The starting design was an 88-residue helical minibinder that lay against a largely helical face of its target, a MalT-like TPR region domain-containing protein from a Verrucomicrobiota bacterium. All structures described here were predicted, and every statement about binding was inferred from them without any measurement.

Target sequence: MSLDAEGIPWIEQGTINVRATGAILALTYYLGLKAEALHMAGRTSEALEAIKVAEALAERSEERWWCAELGRLRAVFLAALGAEETQIEDSFCEAISTAREQKSVSLEKRAEETYAEYRRKKTDRSGGRGFRLPL

Starting binder sequence: SEEEKLKELNKELTEKYGKFAEEAKEKGMSKEEIFEKGDKLFEEAKEKYGDNEYVHYFAIANILRVAKRAGLSEEDLKEMAEKFFEKI

Helix 3 of the binder formed the middle of the interface. Its Tyr54 and Tyr57 rested on target Tyr30 and Lys34, Phe58 and Ala61 on target Leu33, and Leu64 on target Met40. Binder Asn62 and Arg65 met target Trp10, Arg65 also formed a salt bridge with target Glu36, and Lys68 hydrogen-bonded to the backbone of target Leu135. Helix 1 reached target Gly22 and Ala26. From helix 4, Phe85 covered target Ala37, Leu38 and Ala41, while Glu74 paired with target Arg132.

Trial 1, N10V+T14M+K78Q, was predicted to strengthen binding. The nonpolar Val10 and Met14 of helix 1 both grazed target Ile16, while binder Gln78 touched target Ala41 more lightly than the lysine had. The binder shifted, and its Glu53 gained a salt bridge with target Lys34. That bridge may have helped, though no single change could be credited. This variant became the running best.

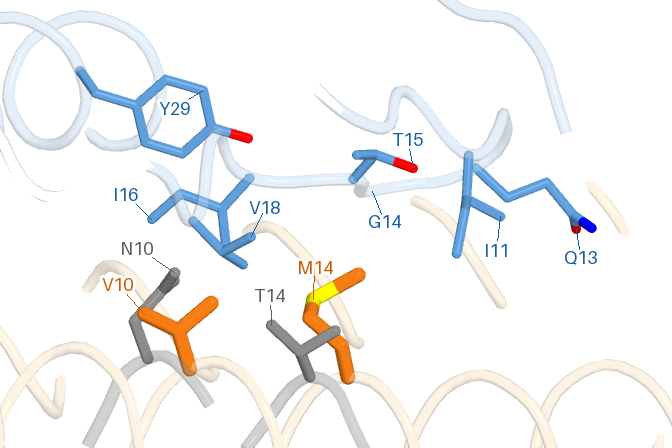
T14M and N10V near target Ile11, Ile16 and Val18, with old side chains gray, new ones orange and target residues blue. Each close-up shows one of several predicted models, with close polar atoms joined by dashes; only those that persist from model to model count as bonds in the text.

In trial 2, R69F+F85I left computed binding about the same. Binder Phe69 reached target Trp10, whereas the arginine had lacked a steady partner. The smaller Ile85 held target Ala37 and Leu38 but gave up Ala41 and Arg43. Gains and losses may have cancelled in the shifted pose, and neither change was kept.

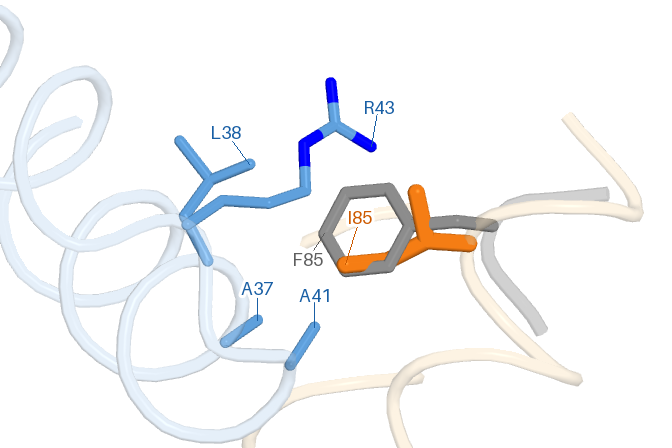
F85I beside target Ala37, Leu38, Ala41 and Arg43.

The variant of trial 3, K7Y+M14Y+E53M, was expected to be a far weaker binder. The pose moved, and neither new tyrosine on helix 1 held a steady contact. Binder Met53 made a backbone hydrogen bond with target Tyr30 but, being uncharged, could not keep the salt bridge to target Lys34, a plausible part of the loss.

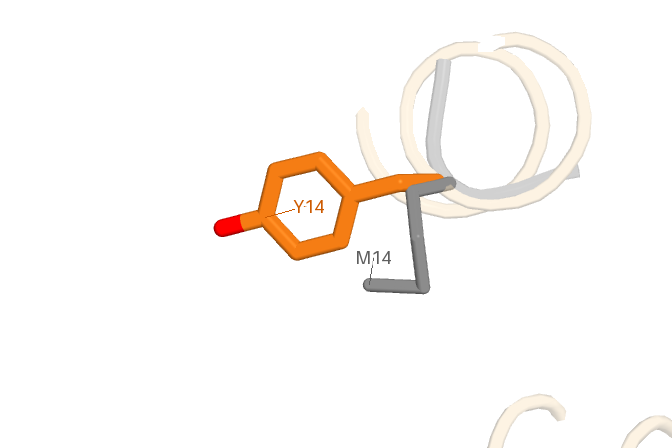
M14Y, with the old binder laid onto the new pose and no target residue near enough to draw.

With M14H+Y57I+F85I in trial 4, computed binding went down sharply. The binder shifted, its His14 had no stable partner, and Ile85 retained only target Ala37. Binder Ile57 still met target Tyr30 and Lys34 and added Leu33. Since F85I had been tolerated in trial 2, suspicion fell on the other changes, including removal of the ring at position 57.

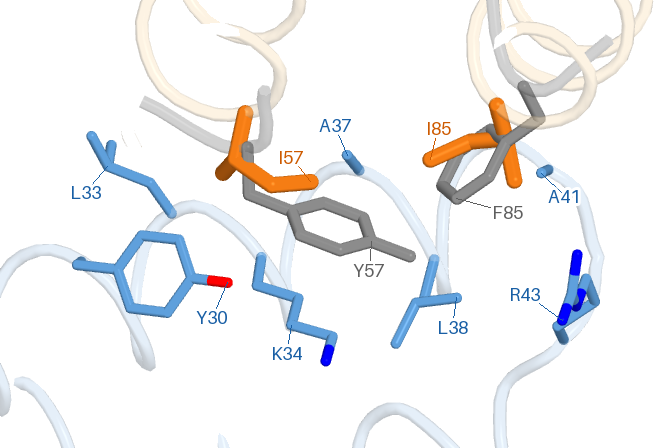
Y57I and F85I among target Tyr30, Leu33, Lys34, Ala37 and Leu38.

Trial 5 introduced E53W+F58V+E74Y and was predicted to weaken binding greatly. The changes removed the salt bridges to target Lys34 and Arg132, and the short Val58 no longer reached target Leu33. The binder took a different pose, with its Trp53 on target Leu3, Asp4 and Ile8 and its Tyr74 on target Arg64, Trp65 and Gln102. These aromatic contacts apparently did not make up for the original ones.

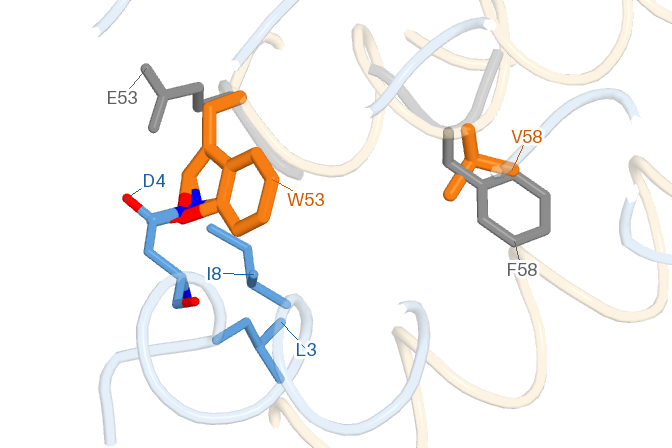
E53W and F58V with target Leu3, Asp4 and Ile8, the old binder laid onto the new pose.

In trial 6, A81L+F85Y sent computed binding far down. The variant could not be placed reliably, so its contacts were unknown. Binder Ala81 had fitted against target Met40 and Ala41, close to the patch under Phe85. A bulkier leucine and an added hydroxyl may have crowded this side of helix 4.

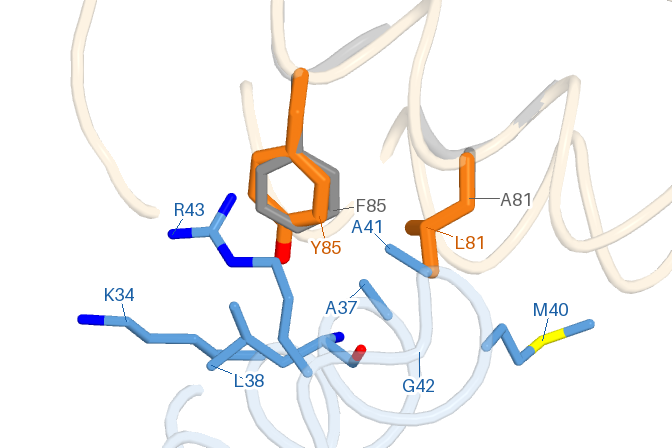
F85Y and A81L, laid onto the earlier pose, near target Ala37, Leu38, Met40 and Ala41.

Trial 7, E53V alone, gave what was expected to be a much weaker binder. No dependable pose emerged once the glutamate facing target Lys34 had become a short, uncharged side chain. This isolated position 53 and suggested that its salt bridge helped to locate helix 3, in keeping with trials 3 and 5.

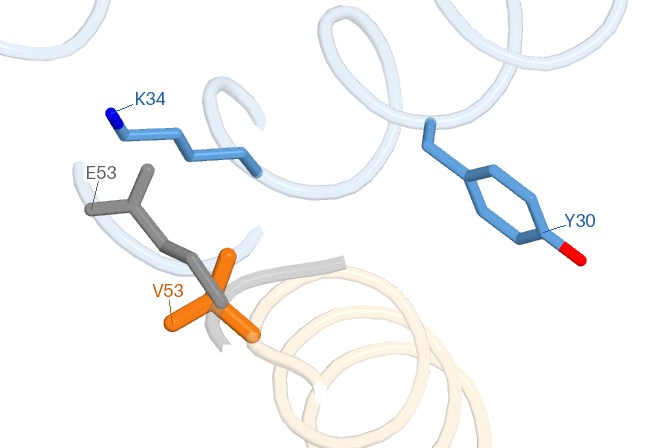
E53V beside target Tyr30 and Lys34.

Computed binding went down with E3D+I60V in trial 8. In a shifted pose, binder Asp3 settled on target Ala23, where the glutamate had brushed Thr21 and Gly22, and binder Val60 sat more fully on target Ala37. Binder Met14 and Phe58 also reached target Tyr29. These contacts did not explain the decline.

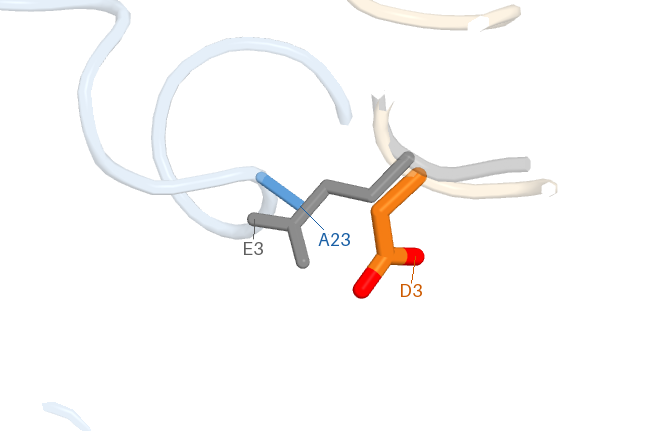
E3D beside target Ala23, with the old binder laid onto the new pose.

Trial 9, Y57R+R65N, was predicted to weaken binding severely, and left the pose uncertain. Binder Tyr57 had lain against target Tyr30 and Lys34, so an arginine there would probably bring like charges together. The neutral Asn65 could not replace the salt bridge to target Glu36.

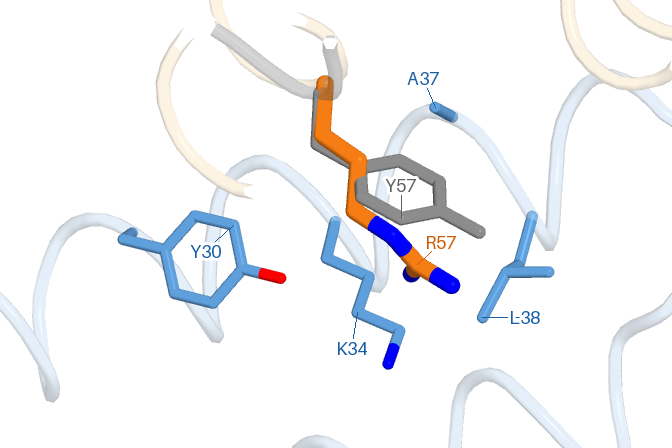
Y57R, laid onto the earlier pose, near target Tyr30, Lys34, Ala37 and Leu38.

Trial 10 changed the same positions with Y57Q+R65Y, and computed binding again fell steeply. This variant also lacked a reliable placement. Both pairs removed the ring at binder position 57 and the positive charge at 65, so the two losses could not be separated.

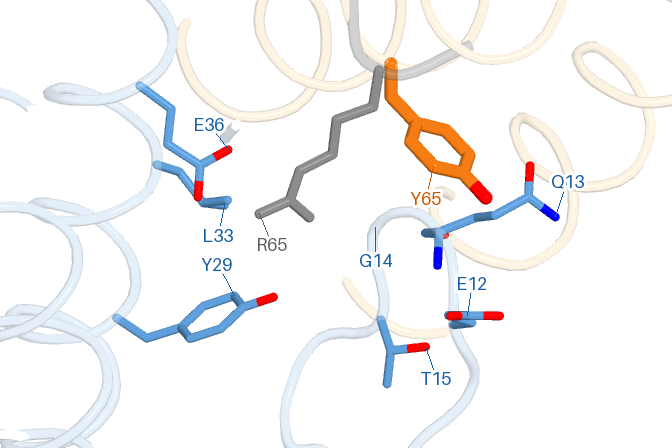
R65Y, laid onto the earlier pose, near target Tyr29, Leu33 and Glu36.

In trial 11, E3R+E74D+E82A was expected to make a far weaker binder. The pose shifted, and binder positions 3 and 82 lost their light contacts, the former with target Thr21 and Gly22 and the latter with target Ala41. The shorter Asp74 still paired with target Arg132. Such small differences hardly accounted for the size of the drop.

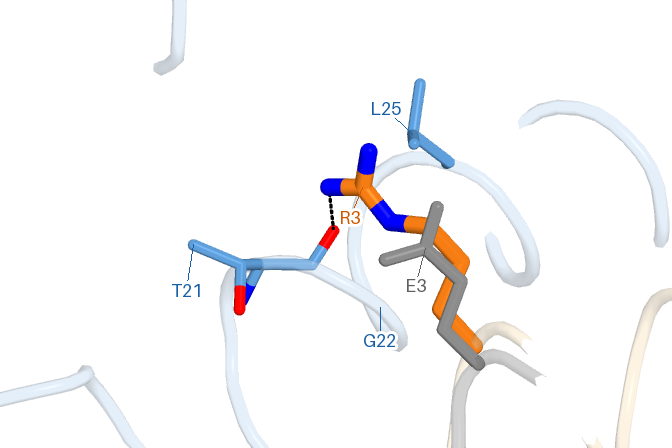
E3R near target Thr21, Gly22 and Leu25, with the old binder laid onto the new pose.

The single change of trial 12, Y57N, was predicted to weaken binding greatly. Binder Asn57 stayed against target Tyr30 and Lys34 and even hydrogen-bonded to Tyr30, but the binder moved and its Leu77 left target Met40. The broad tyrosine ring seemed to seat helix 3 in a way that a small polar group could not, a reading that also fitted the isoleucine, arginine and glutamine variants.

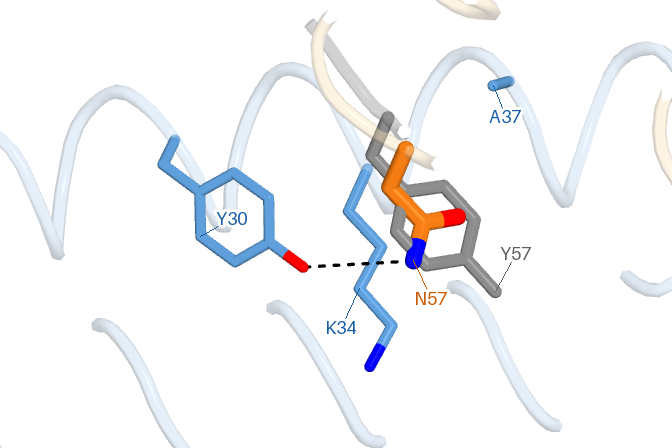
Y57N beside target Tyr30, Lys34 and Ala37.

With F85Y alone in trial 13, computed binding dropped by a wide margin, and no trustworthy pose was found. The only addition was a hydroxyl, on a ring that had covered target Ala37, Leu38, Ala41 and Arg43. This mostly nonpolar patch may have offered it neither room nor a hydrogen-bond partner. The same change could have sufficed for the loss in trial 6.

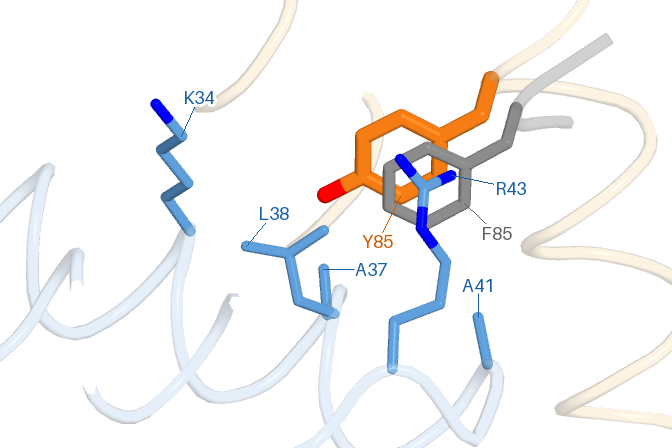
F85Y beside target Ala37, Leu38, Ala41 and Arg43.

Trial 14 applied Y54M to the running best, still the design from trial 1, and was predicted to strengthen binding. Met54 kept the contact with target Tyr30. Binder Leu6 gained target Ala23 and Leu27, and binder Phe58 gained target Tyr29, although Tyr57 came away from target Tyr30. The slimmer, flexible methionine may have let its neighbours settle more closely. The change was carried forward.

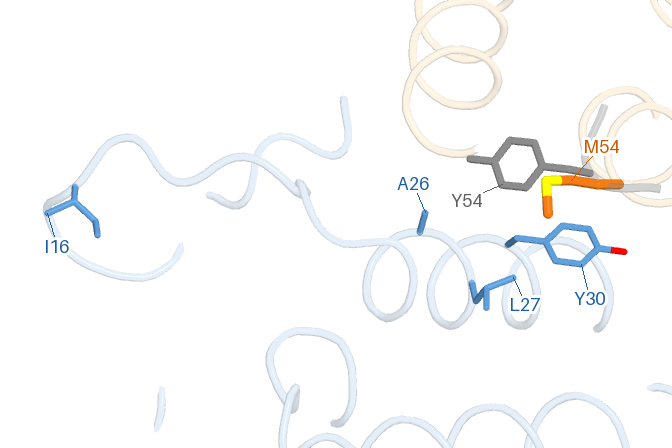
Y54M among target Ile16, Ala26, Leu27 and Tyr30.

In trial 15, V10I+N62M+E82K made little difference to computed binding. Binder Ile10 and Lys82 made fuller contact with target Ala26 and Ala41, respectively, and position 62 exchanged target Leu3 for Leu33. However, binder Leu6 lost target Ala23, and binder Arg65 came near the like charge of target Arg110, perhaps offsetting the gains. The running best stayed as it was.

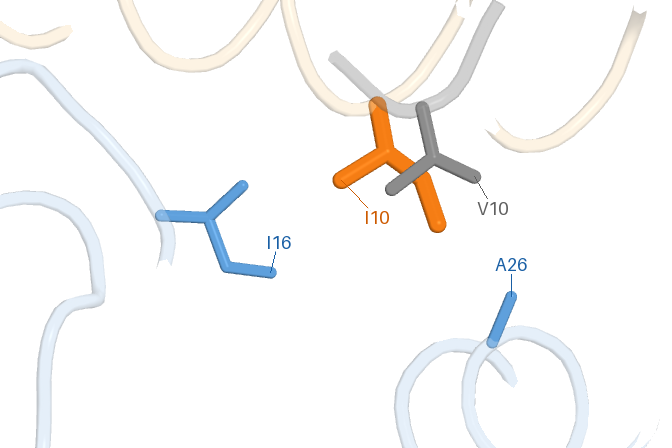
V10I beside target Ile16 and Ala26.

Trial 16, M14I+F58I+R65Y, was expected to yield a much weaker binder. Position 14 had no steady contact before or after, and binder Ile58 kept target Leu33 while trading Tyr29 for Tyr30. Binder Tyr65 only skimmed target Leu3, with the salt bridge to Glu36 gone, and helix 1 lost contacts with target Gly22, Ala23 and Leu27. The missing charge was a likely contributor, as in trials 9 and 10.

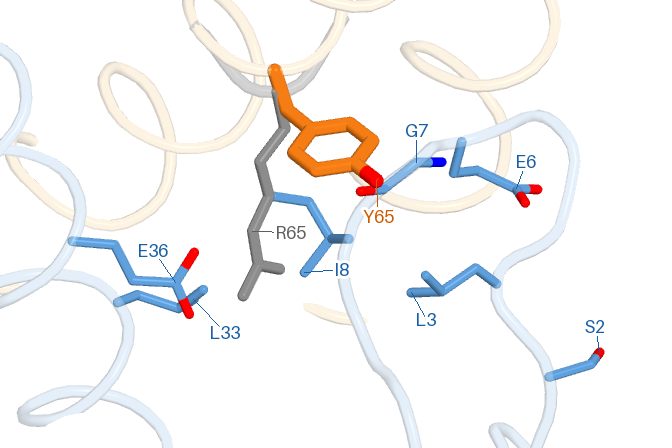
R65Y near target Leu3, Leu33 and Glu36.

With K7M+F85M in trial 17, computed binding went up. Binder Met7 lay on target Gly22 as the lysine had, and Met85 kept target Ala37, Leu38 and Ala41 without reaching Arg43. Binder Leu6 lost target Leu27. No new contact explained the gain, although flexible, nonpolar methionines may have moulded well to these patches. Neither change could be credited alone, and both were kept.

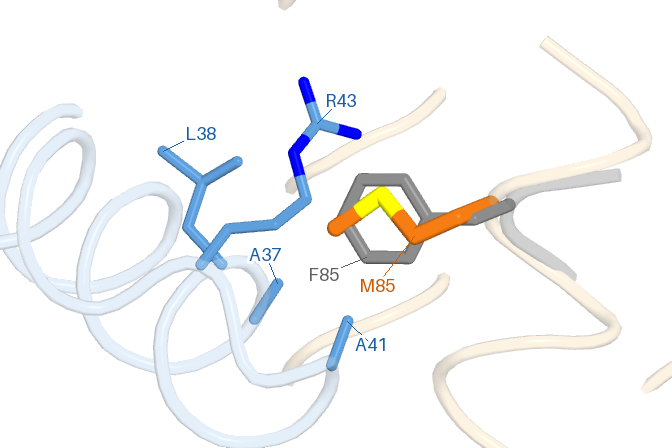
F85M beside target Ala37, Leu38, Ala41 and Arg43.

The best design overall thus carried K7M+N10V+T14M+Y54M+K78Q+F85M and was expected to be a far stronger binder than the starting design.

Final binder sequence: SEEEKLMELVKELMEKYGKFAEEAKEKGMSKEEIFEKGDKLFEEAKEKYGDNEMVHYFAIANILRVAKRAGLSEEDLQEMAEKFMEKI

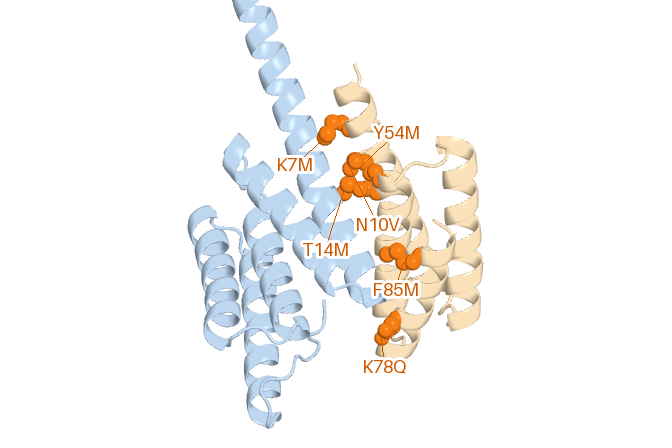
The final complex, with the target pale blue, the binder pale orange and side chains that differ from the start as orange spheres.

Taken together, the predictions favored a nonpolar binder face along the target helix running through Tyr30 to Ala41, flanked by complementary charges. On binder helix 3, this meant glutamate at 53 and a tyrosine ring at 57, both against target Lys34, and methionine rather than tyrosine at 54, against target Tyr30. Each of these preferences was supported by a single change. Phenylalanine at 58 over target Leu33 and arginine at 65 opposite target Glu36 also appeared valuable, though they were only altered in combinations.

On helix 4, the predictions favored a nonpolar side chain such as methionine or phenylalanine at 85, over target Ala37, Leu38 and Ala41. The best design also kept a small alanine at 81 and used Leu6 and Met7 of helix 1 to cover target Gly22, Ala23 and Ala26. The changes to avoid, by the same predictions, were a tyrosine hydroxyl at 85, loss of the ring at 57, and removal of the charge at 53 or, less certainly, at 65.